Engineer: The target is a PqqD family protein from Enterococcus: MKLNKAISYEKLGNTIYLSSDEGIFLLENEVATYIFDLLTKEQTIKEIKLKVKEKFSHANELTKEGTDLFIENFLTDLSKRSIVC

The starting nanobody is: QLQLVESGGGLVQPGGSLRLSCEASGFTFSNYTFGWYRQAPGKQRELVAFIDTDANTIYADSVKGRFTISRDNAKNTVYLQMNSLRPEDTAIYYCATRPSGYFRRLGEFDYWGKGTPVTVSS

The predicted pose of the binder on its target:
């Protein structure tokens, strides 16, 4: 899966501003913005999970199960909004 | 208990300046996004200025170049500096906030202050 070429977005610091037919939305979550950056190229869900866990492995708060669930829900939200294909 | 208290409103002459403050309590301020709204009598409430957790800002066209939103995370306070005020800026000004998230609409806020009145008149 990767970003739909038809979406408009701008990254300002650690926040991504998305333009859609429903308005402007913000991605303000550090893990979510990292996943969004990965999706500029073709990725599998397995690759996304591995890269997220590696990137944030030194953080003292994320469980492996909680991280997987967050990633799955986030990617589902992106798919539902046609942000990824 | 989350609270937003606006202050700094009042009567000012056209061309004058005011600085509004929004003091926040009851949450981790640095994780919250803020906006200033205004509502003139008989008008709909409108977003005036927006500031995210990284201090990126967005303004309504009617106030660009005249108004500046800022935040001081150490003081748990958001400011609206209003310069070159005009009679059409007369309104009740509201501070609004929400926690940061992923897929929050630009103008979507969860908590609102009671407002501070601003009157621009000669």
């Amino acid at each position: 899966m990767k970003l739909n070429k038809a979406i408009s977005y701008e990254k300002l610091g650690n926040t991504i501003y998305l333009s859609s037919d429903e308005g402007i939305f913000l991605l303000e979550n550090e893990v979510a913005t990292y996943i969004f950056d990965l999706l500029t190229k073709e990725q599998t869900i397995k690759e996304i999970k591995l890269k997220v866990k590696e990137k944030f492995s030194h953080a003292n708060e994320l469980t492996k199960e909680g991280t997987d669930l967050f990633i799955e829900n986030f990617l589902t939200d992106l798919s539902k909004r046609s942000i990824v294909c | 208990q989350l609270q937003l208290v606006e202050s700094g409103g009042g009567l000012v002459q056209p061309g004058g300046s005011l600085r509004l403050s929004c003091e926040a309590s009851g949450f981790t301020f640095s994780n919250y996004t803020f906006g200033w709204y205004r509502q003139a009598p008989g008008k709909q409430r409108e977003l005036v200025a927006f500031i995210d957790t990284d201090a990126n800002t967005i303004y309504a066209d009617s106030v660009k170049g005249r108004f500046t939103i800022s935040r001081d995370n150490a003081k748990n306070t958001v400011y609206l500096q209003m310069n070159s005020l005009r009679p059409e800026d007369t309104a009740i000004y509201y501070c609004a906030t929400r926690p940061s998230g992923y897929f929050r609409r630009l103008g979507e806020f969860d908590y609102w202050g009671k407002g501070t009145p601003v009157t621009v008149s000669s």

Analyst: All structures and binding outcomes here are computed predictions, and none comes from an experiment.

Engineer: Numbering sequentially along each chain, what do the binder substitutions D52Y in CDR2 and R105Y in CDR3 do?

Analyst: They are predicted to be damaging. In the parent sequence, meaning the best design so far, D52 hydrogen-bonds to target Y17, while R105 bonds to the target's E22 backbone and rests on its F25. The variant cannot be placed reliably, so the tyrosines' contacts are unknown.

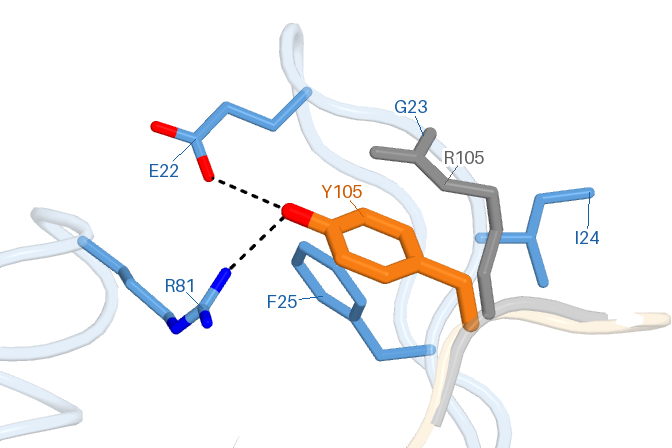
Binder R105Y, with the old side chain gray and the new one orange, is shown beside target E22, G23, I24, F25 and R81 in blue. These views use one predicted model apiece and draw its polar contacts as dashes; only those that persist from model to model count as bonds in the text.

Engineer: What about D52E with L106Y in CDR3?

Analyst: This pair is also predicted to be damaging. The parent's L106 pairs backbones with target I24 and packs against target I24 and L26. Both replacements are larger and might crowd their sites, but no dependable pose confirms that.

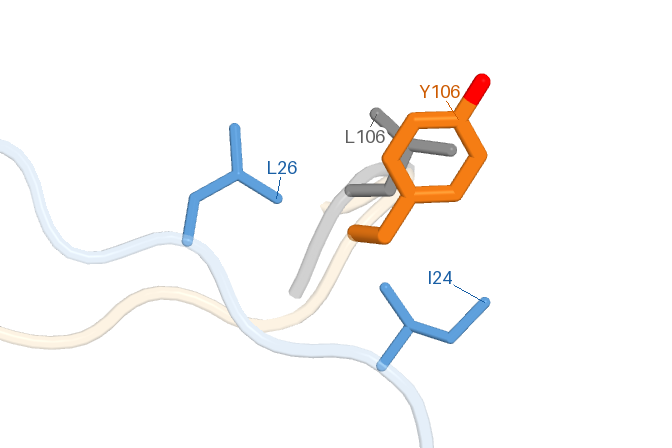
Binder L106Y is shown with target I24 and L26.

Engineer: And D52N with L106A?

Analyst: The prediction is damaging, with no settled binding position. Asparagine removes D52's charge, and alanine removes most of the hydrocarbon that covers target I24 and L26. Either could matter.

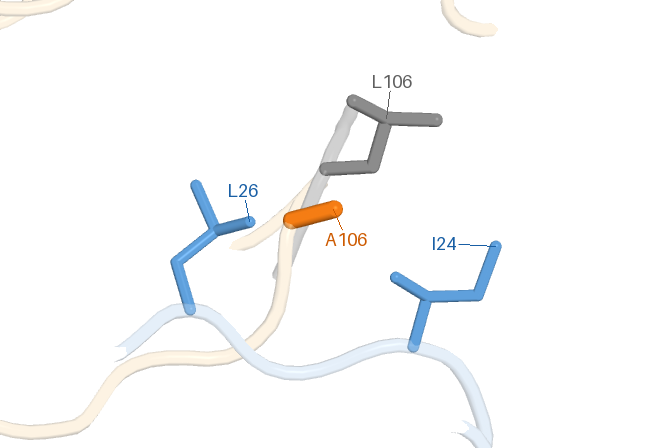
Binder L106A appears beside target I24 and L26.

Engineer: How do F103R and R104V, both in CDR3, fare?

Analyst: They are predicted to be damaging. Both original residues make backbone hydrogen bonds with target L26, and F103 sits among target L27, F74, D77, L78, R81 and I83. The new pose is uncertain, but arginine plausibly suits that largely hydrophobic pocket poorly.

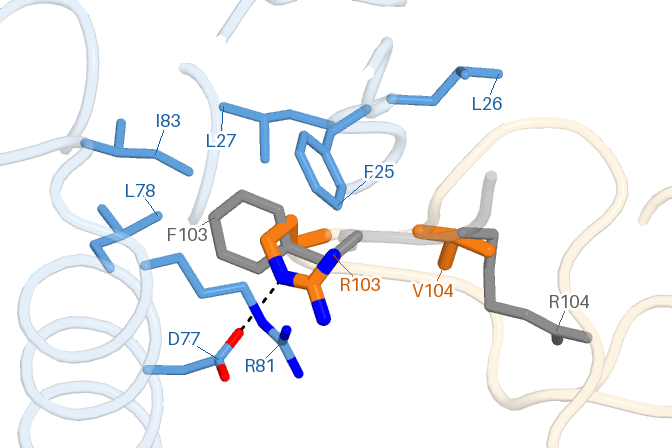
Binder F103R and R104V are shown with target residues including L26, L27, L78 and R81.

Engineer: What if F103Y accompanies N56Q in CDR2?

Analyst: That trial is predicted to be damaging and yields no trustworthy pose. N56 touches target L12 and hydrogen-bonds to its backbone. Glutamine may overreach there, or tyrosine's hydroxyl may fit the pocket badly.

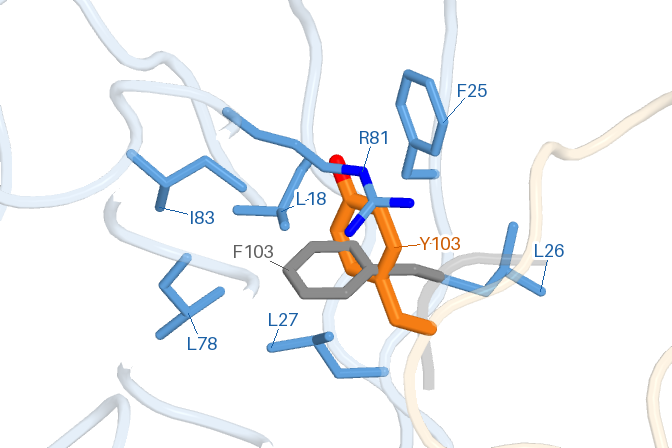
Binder F103Y appears among target residues including F25, L27, L78 and I83.

Engineer: What comes of D52M with R105L?

Analyst: The combination is predicted to be damaging. These hydrophobic side chains cannot reproduce the parent's hydrogen bonds to target Y17 and E22, a possible cause, although the complex is too uncertain to inspect.

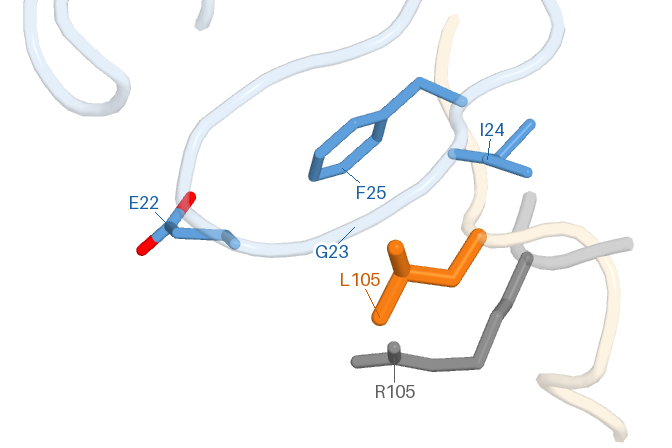
Binder R105L is shown with target E22, G23, I24 and F25.

Engineer: And D52N with F103I?

Analyst: Together they are predicted to be damaging. They alter both the partner of target Y17 and the residue in the hydrophobic pocket. With no reliable pose, this trial cannot separate their effects.

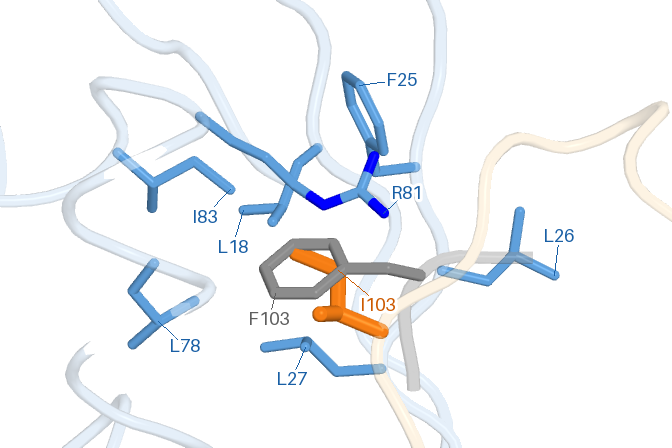
Binder F103I appears with target residues including F25, L27, L78 and R81.

Engineer: Suppose D52N comes with G101A in CDR3.

Analyst: Again the prediction is damaging. The parent's G101 hydrogen-bonds through its backbone to target E28, but the variant's contacts are unresolved. Every pairing with D52N has lost ground, which suggests that aspartate matters without proving it.

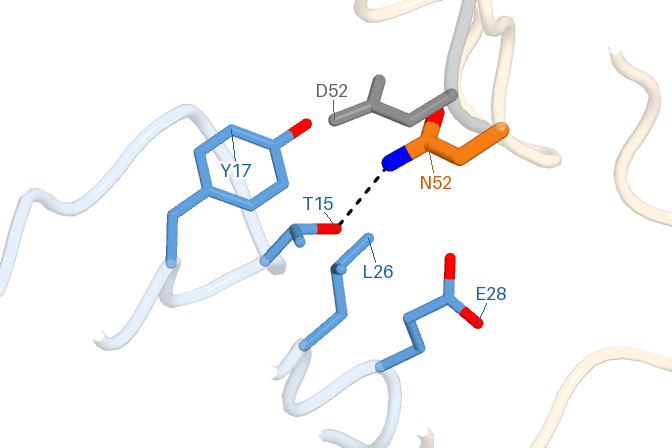
Binder D52N is shown near target T15, Y17, L26 and E28.

Engineer: What about R98S and R105L, both in CDR3?

Analyst: Replacing these arginines is predicted to be damaging. R98 forms a salt bridge with target E28, which serine cannot make, and leucine cannot keep R105's bond to target E22. This reasoning rests on chemistry, since no clear pose emerges.

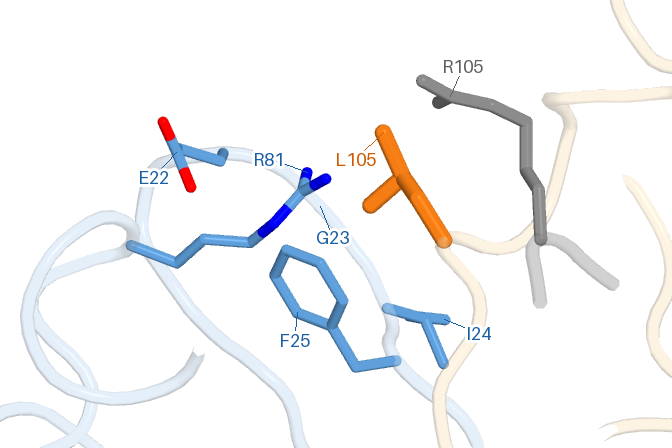
Binder R105L appears beside target E22, G23, I24, F25 and R81.

Engineer: How does N56L with F103E do?

Analyst: It is predicted to be damaging, and the binder's placement is unclear. Leucine lacks N56's amide for bonding to target L12, while glutamate would probably pay a cost for shedding water in the hydrophobic pocket.

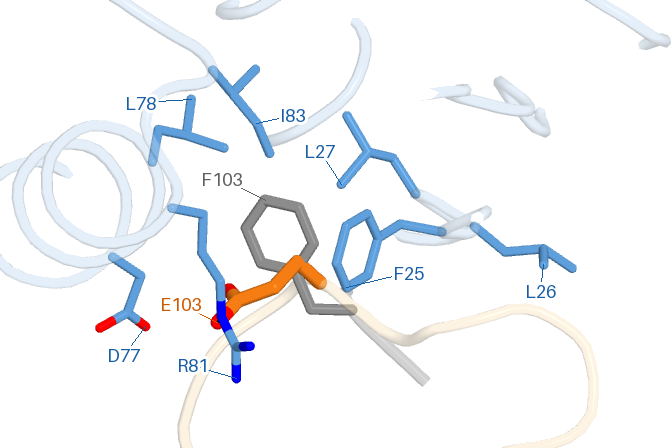
Binder F103E is shown among target residues including L27, D77, L78 and R81.

Engineer: And S100P with F103I, both in CDR3?

Analyst: This pair is predicted to be advantageous, and both substitutions enter the parent sequence. S100 rests against target E28, whereas P100 only grazes it. I103 keeps target L27, F74 and R81 and adds F25, giving up D77, L78, I83 and the backbone bond to L26. Elsewhere, binder Y102 gains contact with target A32, and binder N56 loses its hydrogen bond to target L12.

Proline may stiffen the loop while isoleucine keeps the pocket contact hydrophobic, but neither can be credited alone. The earlier loss with F103I could reflect D52N or the absence of this proline.

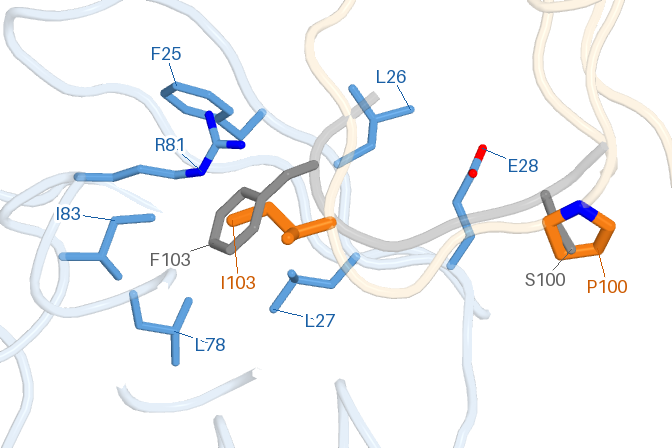
Binder F103I and S100P appear with target residues including F25, L27, E28 and R81.

Engineer: On that new parent, what do P99N and R104G in CDR3 do?

Analyst: They are predicted to be damaging. P99 brushes target E28, while N99 makes no lasting contact. G104 retains the backbone bond to target L26, but binder T33 and G101 lose their hydrogen bonds to target E28. Removing proline and adding glycine may loosen the loop.

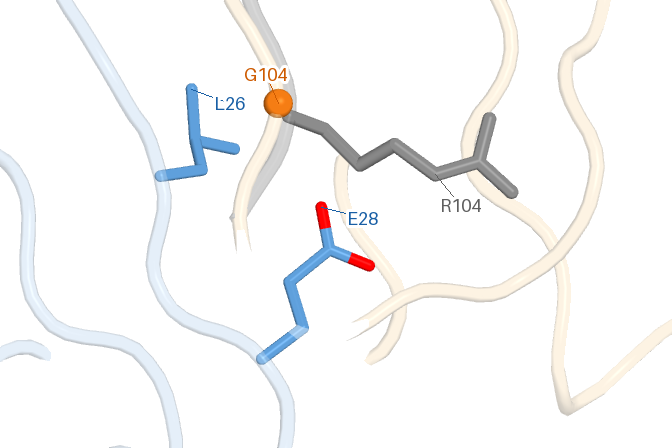
Binder R104G is shown with target L26 and E28.

Engineer: What about P99Y and R104F at the same positions?

Analyst: Those are predicted to be severely damaging. Y99 finds no stable partner, though F104 keeps the backbone bond and adds packing against target L26 and E28. Binder G101 loses its bonds to target E28, while binder Y102 gains a backbone bond there and leaves target A32. Binder D52 also ends up near the similarly charged E28. The loop seems to shift, at a cost the extra packing does not repay.

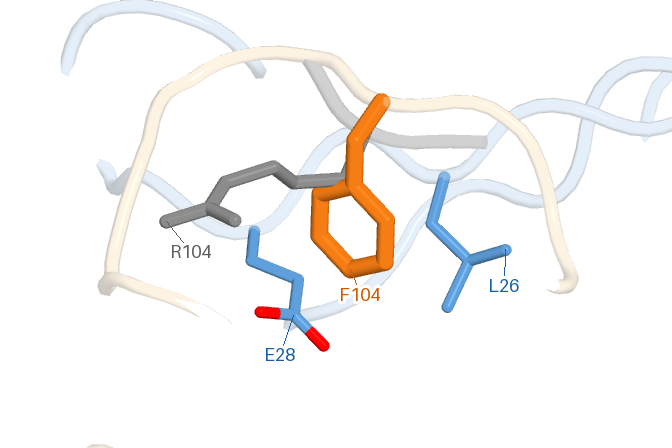
Binder R104F appears beside target L26 and E28.

Engineer: And N56L with R104M?

Analyst: The prediction is strongly damaging, with no credible pose. In the parent, N56 leans on target L12 and R104 pairs backbones with target L26. The replacements could in principle do both, so these contacts do not explain the loss.

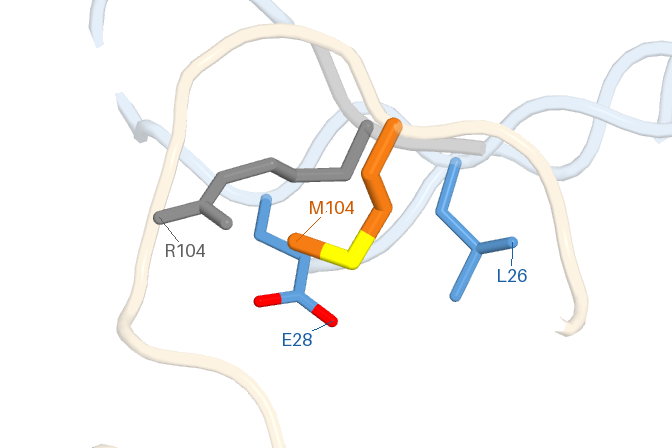
Binder R104M is shown near target L26 and E28.

Engineer: How does T33V in CDR1 fare with G101A?

Analyst: It is predicted to be advantageous, so the parent sequence takes both substitutions. V33 gives up threonine's hydrogen bond to target E28 and scarcely reaches it. A101 keeps glycine's backbone bonds to E28 but loses one to target N29, and binder P100 now packs against E28. Alanine may steady the loop, though the contacts do not clearly explain the gain and neither substitution is isolated.

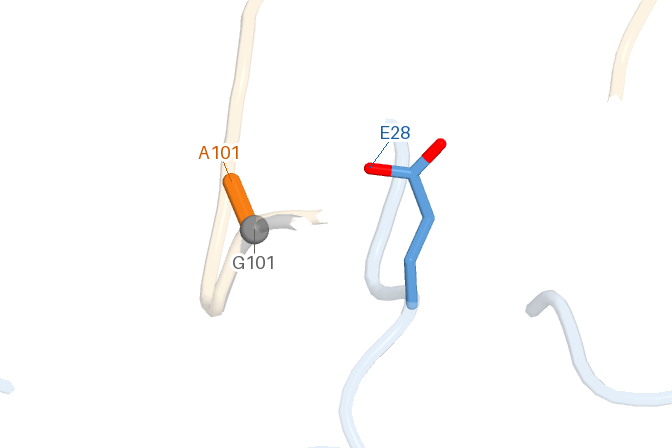
Binder G101A appears with target E28.

Engineer: What do F50W and D52F in CDR2 do?

Analyst: They are predicted to be highly damaging. F50 lies against target Y17 and L26, and D52 hydrogen-bonds to that same Y17. Phenylalanine cannot make this bond, and two enlarged side chains may crowd the surface, although their arrangement is uncertain.

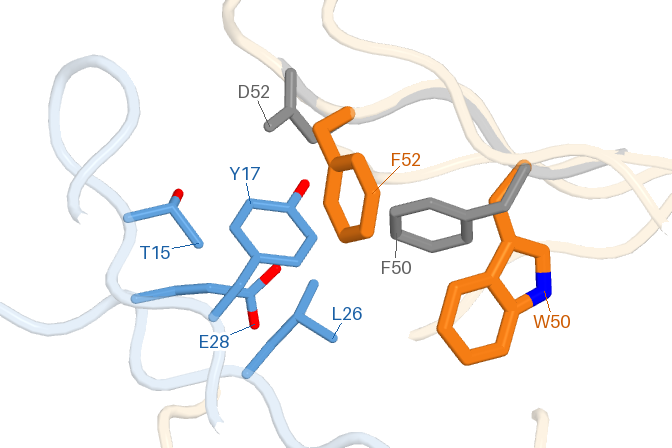
Binder F50W and D52F, overlaid on the parent's pose, are shown with target T15, Y17, L26 and E28.

Engineer: Which design ranks highest overall?

Analyst: The one carrying T33V, S100P, G101A and F103I. It is predicted to be far better than the start, with moderate confidence in its interface.

Its sequence is: QLQLVESGGGLVQPGGSLRLSCEASGFTFSNYVFGWYRQAPGKQRELVAFIDTDANTIYADSVKGRFTISRDNAKNTVYLQMNSLRPEDTAIYYCATRPPAYIRRLGEFDYWGKGTPVTVSS

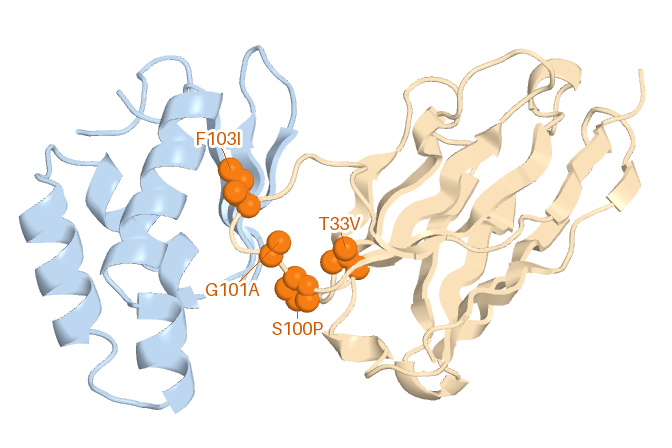
The whole final complex shows the target in pale blue and the binder in pale orange, with side chains that differ from the start as orange spheres.

Engineer: What does this target want from a binder?

Analyst: The predictions favor a CDR3 running along the target's I24 to E28 stretch, held by backbone hydrogen bonds from A101, R104 and L106 and perhaps stiffened by P99 and P100. They favor hydrophobic side chains at binder 103, against target F25, L27, F74 and R81, and at 106, against target I24 and L26. The aromatic binder Y102 covers target N29, A32, E65 and F74.

Around that core, binder R98 supplies a positive charge for target E28, and R105 reaches the target's E22 backbone, despite lying near its positively charged R81. In CDR2, F50 and I58 pack against target Y17, N56 touches target L12, and the short, polar D52 and D54 bond to target Y17 and the N14 backbone, respectively.

The predictions disfavor variants that put a charge or hydroxyl at 103, or that replace D52, N56, P99, L106 or the CDR3 arginines. Because every substitution comes paired with another, each of these preferences remains an inference.